The target was phosphinothricin acetyltransferase from Actinomycetota.

Target sequence: MPENVTIDAVSAADAAELVAIYNHYVRTSTVTFDLDEWSVDDMLHKIDAVAALGMPFIVARIEGHSVGYGYSSQWRDKCAFNTTVENTIYVDPRHIGQGIGRNLLGELLAHSTDAGAREMIAVIANTEDAAASIALHRRFGFTEVGRMDRVGFKFDTWLGVVMLQKSLTTDA

Starting minibinder sequence: MSPESVERFRRLIERAIEKGYPKDLIELLINRLEFYAANPQAEAGFAYFSDFLKRKLSEDPEMVAAADQILRELEAAAQ

Co-folded model of the target and the binder:
């Protein structure tokens, strides 16, 4: 990629650009099961929640503009799950196919490991639009651990998920 | 986290309780102390948590200074 893509920690000032990326997918796709668009405050709360967990929230930029983001959030809210995180990645649709998602996932894996995560989960819509995401996670060593059919309903259509998992520690 | 950093973090929690901070924040602080005490390799993540904590404590210079001190100790010990 010849463009100068940088990846940095998120700040509150990014929230408007990130929510615009996310809301595109809410309105137009089944890669997220949210039915209603997020407000800027919703994104700010997510930024705070990830920071409170002590996990990474990162933003990809080209020439100062946000073109993608990702974060590692708590898999489930019981303390026994504190070392298991779920990754979330979205790329501005105008910048898909440029390796941004791959770079974000690689950075999330590294930073989440350094921050004490021991397992990472990906929960990905089982649709053709998400096939690239599933393939990307597999290339990073995630393995499929389950599928659930008909757990979401959007655009008058039943939707399933594929669950992938990767261990972040190689030592006992 | 070193025993010194664990103790400093514990005192920060005790101070927050004395100052009447919300119970949800106190429970979060206790959870994070337990996490970092049990997972010494995870202390690099304290920087993310420290930024969050300083925002929550931003009107309390004593508490911000206490959080910064813990972060500086962890950074000095990391190498």
């Amino acid at each position: 990629m010849p463009e100068n893509v940088t990846i940095d920690a998120v700040s509150a000032a990014d929230a408007a650009e990130l929510v615009a990326i996310y809301n595109h997918y809410v309105r137009t796709s089944t890669v997220t099961f949210d039915l209603d668009e997020w407000s800027v405050d919703d994104m700010l709360h997510k930024i705070d929640a990830v920071a409170a967990l002590g996990m990474p929230f990162i933003v990809a930029r080209i020439e100062g503009h946000s073109v993608g983001y990702g974060y590692s959030s708590q898999w489930r809210d019981k303390c026994a799950f504190n070392t298991t995180v779920e990754n979330t990645i979205y790329v501005d649709p105008r910048h898909i196919g440029q390796g941004i998602g791959r770079n974000l996932l690689g950075e999330l894996l590294a930073h989440s490991t350094d921050a004490g995560a021991r397992e990472m989960i990906a929960v990905i819509a089982n649709t053709e639009d998400a096939a690239a995401s599933i393939a990307l996670h597999r290339r990073f060593g995630f393995t499929e651990v389950g599928r659930m059919d008909r757990v979401g309903f959007k655009f008058d259509t039943w939707l399933g998920v594929v669950m992938l998992q990767k261990s972040l520690t190689t030592d006992a | 986290m070193s025993p010194e950093s664990v103790e400093r973090f514990r005192r920060l929690i005790e101070r927050a309780i004395e100052k009447g901070y919300p119970k949800d924040l106190i429970e979060l602080l206790i959870n994070r102390l337990e996490f970092y005490a049990a997972n010494p390799q995870a202390e690099a993540g304290f920087a993310y948590f420290s930024d969050f904590l300083k925002r929550k404590l931003s009107e309390d210079p004593e508490m911000v200074a206490a959080a910064d001190q813990i972060l500086r100790e962890l950074e000095a010990a990391a190498q």

All structures and changes in binding described here were computational predictions, not laboratory measurements.

In round 1, the binder substitutions Y48M and K56H gave a poorer predicted binder than the starting design. In helix 3, Y48 had rested against target G54, M55 and P56, whereas K56 had only grazed target D48. The variant could not be placed reliably. Loss of the aromatic ring was a plausible cause, although the two substitutions were not separated.

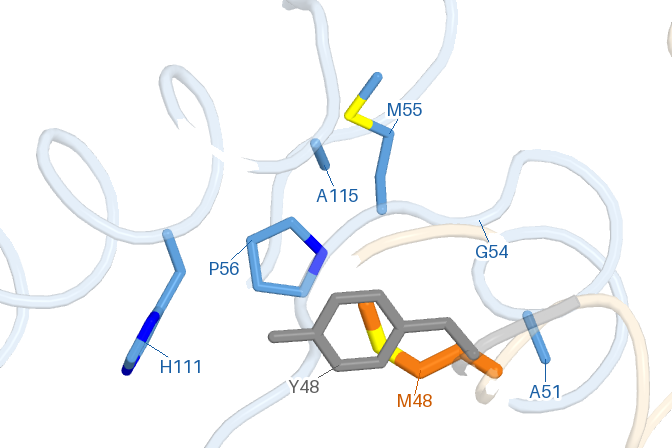
Y48M near target G54, M55 and P56, with the old side chain in gray, the new one in orange and target residues in blue. Throughout, dashed lines are the polar contacts of just the one model drawn; the description keeps to bonds found in a majority of the models.

Round 2 combined F35S, Y48N and F52H, producing a far poorer predicted binder. F35 in helix 2 had contacted target N82, T83 and G116, while in helix 3, Y48 had covered target G54 to P56 and F52 had met target D48, A51 and A52. No dependable binding mode emerged, probably because smaller, more polar side chains removed much of the hydrophobic contact.

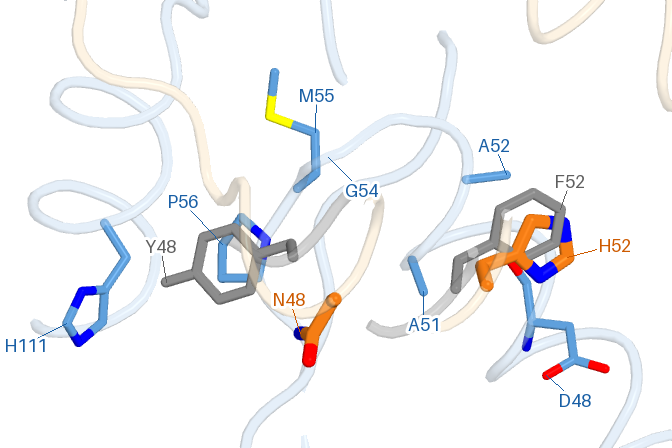
Y48N and F52H beside target D48, A51, A52 and G54 to P56.

With A44G alone, round 3 yielded a better predicted binder, which became the baseline. The helix 3 alanine had packed against target D114, whereas glycine only brushed target D114 and A115. Removing the methyl group may have let the helix settle more comfortably beside this target loop.

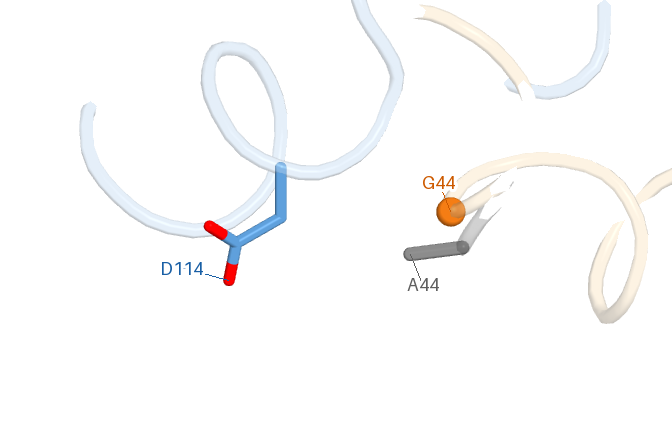
A44G next to target D114.

Round 4 introduced G44K and F52Y, and the variant was a poorer predicted binder than the baseline. Lysine lay against target D114 without forming a salt bridge, and tyrosine kept the contacts with target D48, A51 and A52. Binder N39 gained a hydrogen bond to target R118, but binder F35 lost target T83. Either the bulk at position 44 or the added hydroxyl could have been responsible.

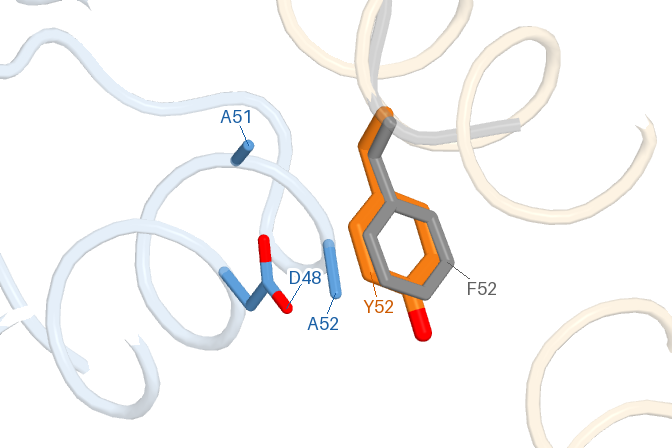
F52Y with target D48, A51 and A52.

A38G, G44P and K56L made the round 5 design a much poorer predicted binder, with no reliable placement. In the baseline, A38 had no persistent target contact, G44 lay near target D114 and A115, and K56 formed a salt bridge with target D48. Leucine could not preserve that charge pair, and glycine and proline may also have destabilized helices 2 and 3, respectively.

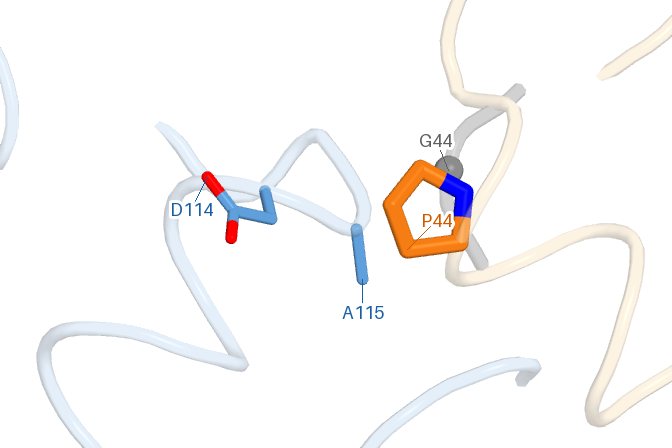
G44P alongside target D114 and A115.

Round 6 paired Q41G with Y48I and gave a better predicted binder, so both were carried forward. The loop residue Q41 had hydrogen-bonded to target R118 and the backbone of target G116, while glycine scarcely reached target D114. Isoleucine met target A51 and G54 in place of the stretch from G54 to P56. Elsewhere, binder L28 and F35 gained packing against target A52 and G116, respectively, and binder N39 gained a hydrogen bond to target R118. These gains may have outweighed the losses.

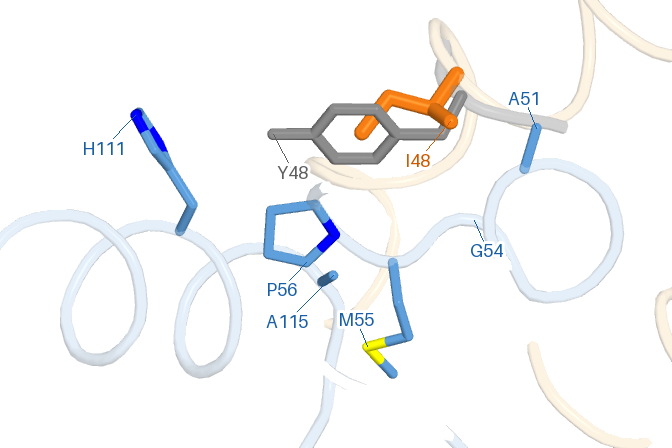
Y48I near target A51, G54, M55 and P56.

In round 7, A42Y resulted in a far poorer predicted binder. The loop alanine had lightly touched target D114, A115 and G116, and tyrosine packed more fully against the last two. These contacts did not explain the decline.

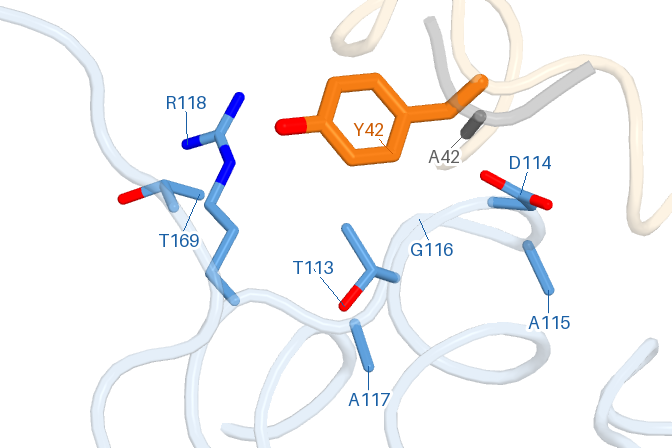
A42Y beside target D114, A115, G116 and R118.

The round 8 variant, carrying F49Q and F52L, was a much poorer predicted binder and had no trustworthy binding mode. Both helix 3 phenylalanines had lain against target A52, with F52 also reaching target D48 and A51. A polar amide and a smaller aliphatic side chain probably covered this alanine-rich surface less well.

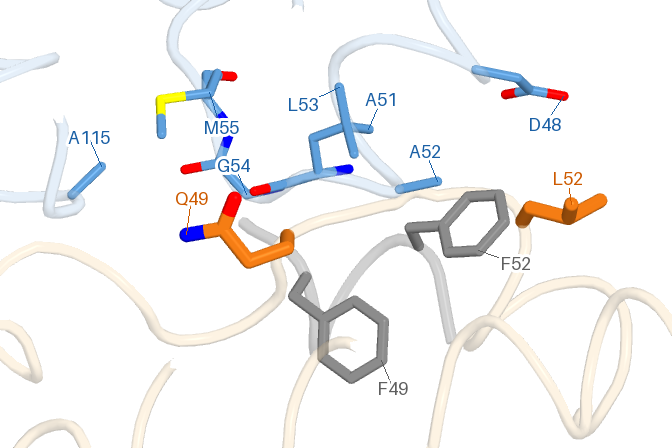
F49Q and F52L, superimposed on the earlier design's pose, with target D48, A51 and A52.

Round 9 tested N39Y and A42K, which together made a far poorer predicted binder. In this binder loop, N39 had hydrogen-bonded to target R118, and A42 had skimmed target D114 to G116. The variant's position was uncertain, but losing the hydrogen bond or bringing a positive charge near the target arginine could have been unfavorable.

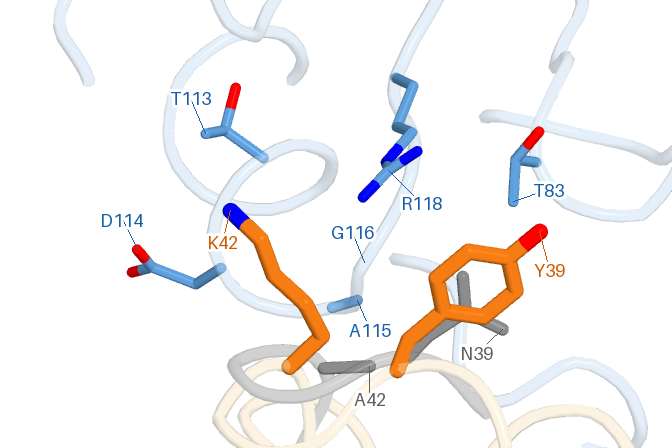
N39Y and A42K near target T83, D114, G116 and R118.

Y21E, in round 10, left the design a much poorer predicted binder. Neither residue at this loop position contacted the target consistently. Binder F49 lost target A52, while binder Y36 gained a hydrogen bond to the backbone of target L53 and binder A42 gained packing against target A115. The effect appeared indirect, perhaps arising from altered packing within the binder.

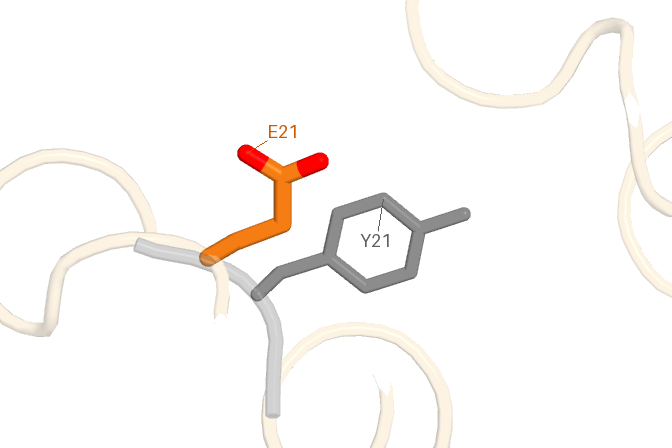
Y21E, with the old binder superimposed on the new pose and no target residue near enough to be drawn.

Round 11 brought in I48R and F49I, giving a far better predicted binder and a new baseline. Arginine lay along target G54, M55 and P56, presumably using its long aliphatic segment. I49 contacted target A52, L53 and G54, where phenylalanine had reached only A52. The binder also shifted: its P22 and L25 packed against target H45, and its D24 hydrogen-bonded to the same histidine. In exchange, binder R32 lost target L53 and binder F35 lost target G116. Wider coverage of the target helix may have explained the gain, which could not be assigned to either substitution alone.

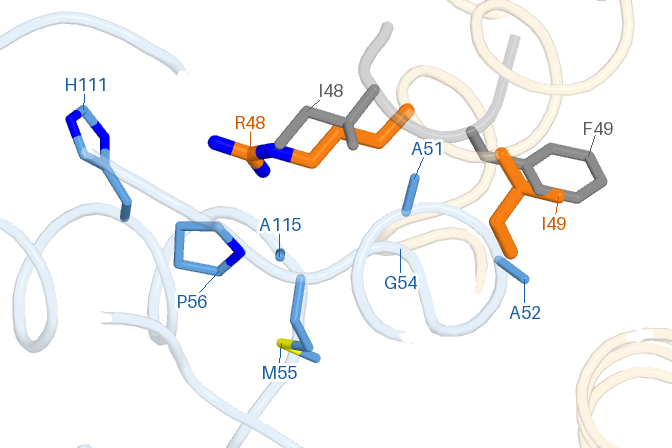
I48R and F49I with target A52, G54, M55 and P56.

In round 12, G44W produced a far poorer predicted binder. Glycine had made only glancing contact with target A115 and G116, whereas tryptophan packed against target D114. Binder R32 recovered its contacts with target L53, but binder N31 lost target C79. As with alanine and lysine, a side chain here may have held helix 3 in a less favorable position.

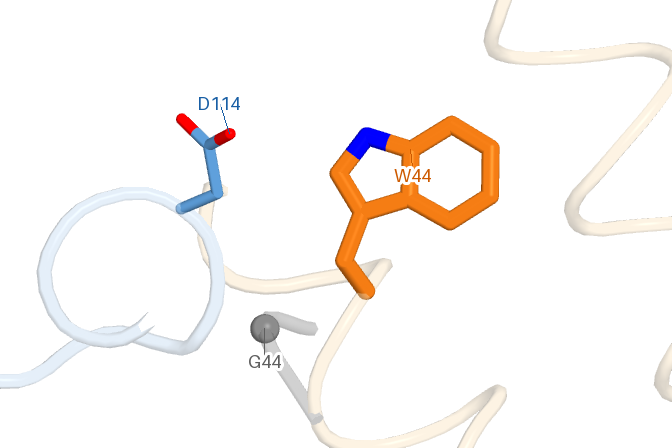
G44W beside target D114, with the old binder superimposed on the new pose.

The combination of A42Y, R48Y and E59D in round 13 was a better predicted binder and became the baseline. Y42 packed against target T83, G116 and R118, where alanine had made no lasting contact. The restored Y48 kept the contacts with target G54 to P56, and neither residue at loop position 59 engaged the target steadily. Binder R32 gained packing against target L53 and a hydrogen bond to target N82, while binder N31 lost target D77 and C79. The contrast with round 7 suggested that the value of Y42 depended on the pose or the accompanying substitutions.

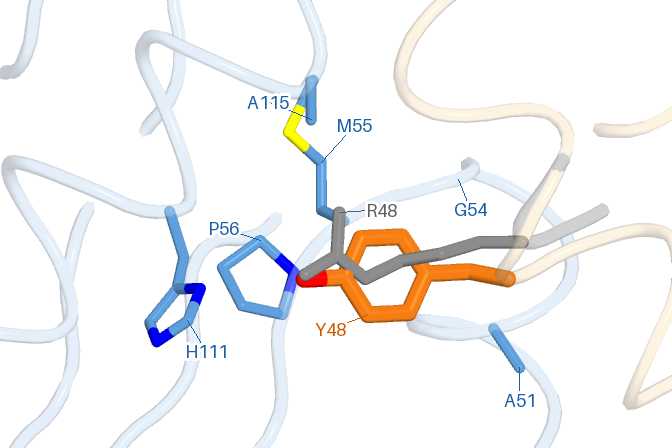
R48Y next to target G54, M55 and P56.

Round 14 applied Y42A and D59Q, and a poorer predicted binder resulted. Alanine gave up the packing against target T83, G116 and R118, merely grazing target A115 and G116, and binder R32 lost its hydrogen bond to target N82. Position 59 still had no stable target contact, making loss of the tyrosine the likelier cause.

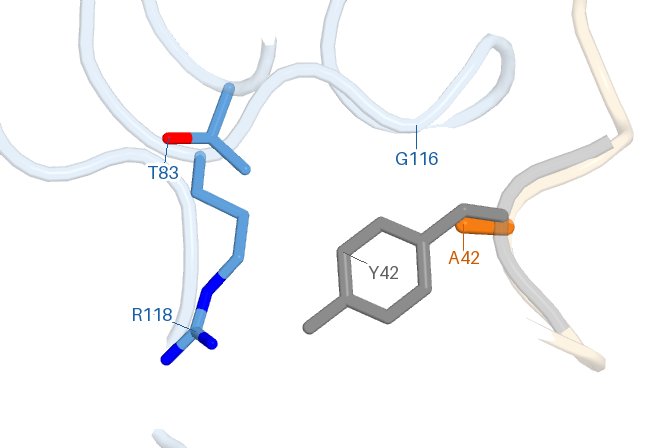
Y42A with target T83, G116 and R118.

Reverting two positions with G44A and I49F in round 15 gave a much poorer predicted binder that could not be positioned with confidence. G44 had sat lightly against target D114 and A115, and I49 had contacted target A52 and G54. Both original residues had been accommodated in the starting design, but their extra bulk may have suited the shifted pose poorly.

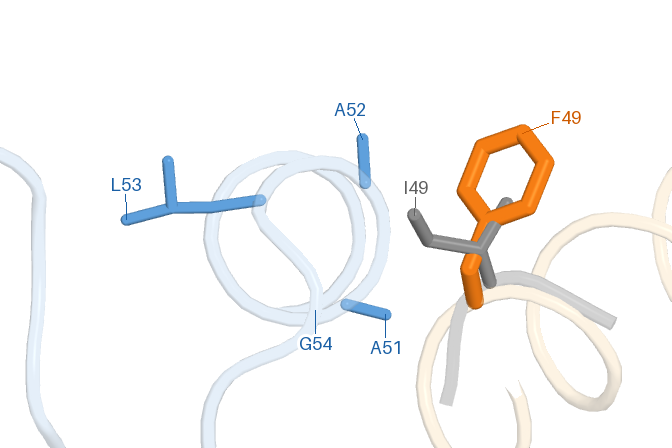
I49F near target A51, A52, L53 and G54.

In round 16, R32Y alone made the design a far poorer predicted binder, again without a reliable placement. From helix 2, the arginine had both packed against target L53 and hydrogen-bonded to target N82. A rigid aromatic ring probably could not reproduce this combination of flexible reach and polar contact.

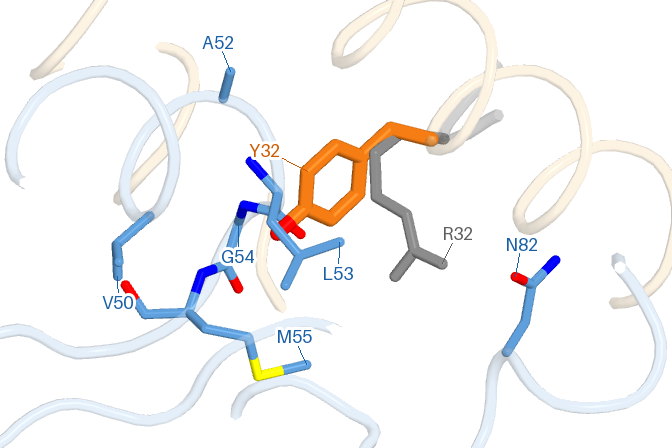
R32Y, superimposed on the earlier design's pose, with target L53 and N82.

Round 17 combined N31Q and Y48N, yielding a much poorer predicted binder. In helix 2, N31 had hydrogen-bonded to target N82, whereas the longer glutamine bonded to target Q74 and D77. N48 touched target G54 and bonded to its backbone but no longer covered target M55 and P56. Binder R32 traded packing against target L53 for a backbone hydrogen bond, and binder I49 lost target A52. The new contacts, mostly polar, apparently did not compensate for the lost packing.

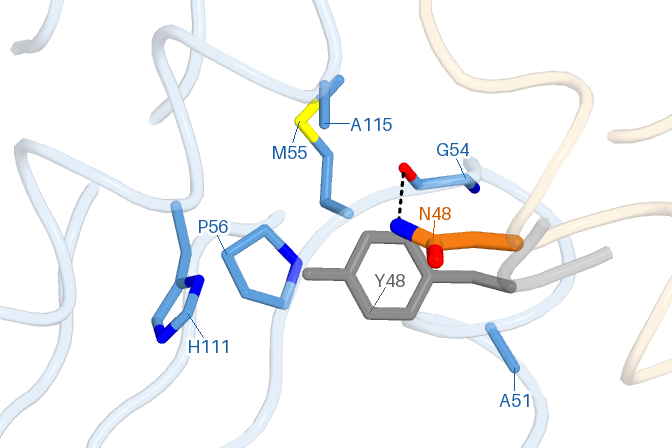
Y48N beside target G54, M55 and P56.

The best design overall came from round 13. It carried Q41G, A42Y, A44G, F49I and E59D and was a far better predicted binder than the starting design.

Final sequence: MSPESVERFRRLIERAIEKGYPKDLIELLINRLEFYAANPGYEGGFAYISDFLKRKLSDDPEMVAAADQILRELEAAAQ

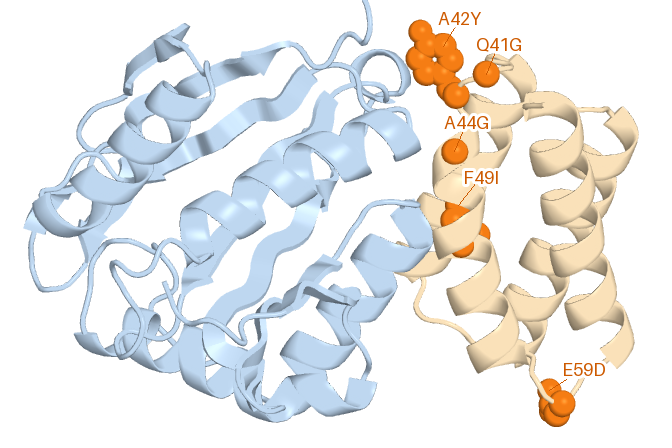
The final complex, with the target in pale blue, the binder in pale orange and side chains that differ from the start as orange spheres.

Overall, the predictions favored hydrophobic coverage of the target helix from H45 to L53 and the loop that follows it. Binder L25, L28, L29, I49 and F52 covered the helix, while position 48 reached the loop. Tyrosine, isoleucine and arginine at position 48 each appeared in an improved design, suggesting a need for packing surface more than for a particular ring. Polar contacts surrounded this patch: binder D24 bonded to target H45, binder N31 and R32 bonded to target N82, and the positively charged binder R55 and K56 paired with target D48. Near target T83, the predictions favored aromatic side chains at binder position 35 and, in the final pose, position 42, together with glycine at binder position 44 beside target D114.

The predictions disfavored adding a side chain at binder position 44, replacing binder R32 with tyrosine, and replacing binder Y21 with glutamate, even though it lay outside the interface. Less directly, because the substitutions came in combinations, they argued against small polar residues at binder positions 35, 48 and 52 and against removing the positive charge at position 56.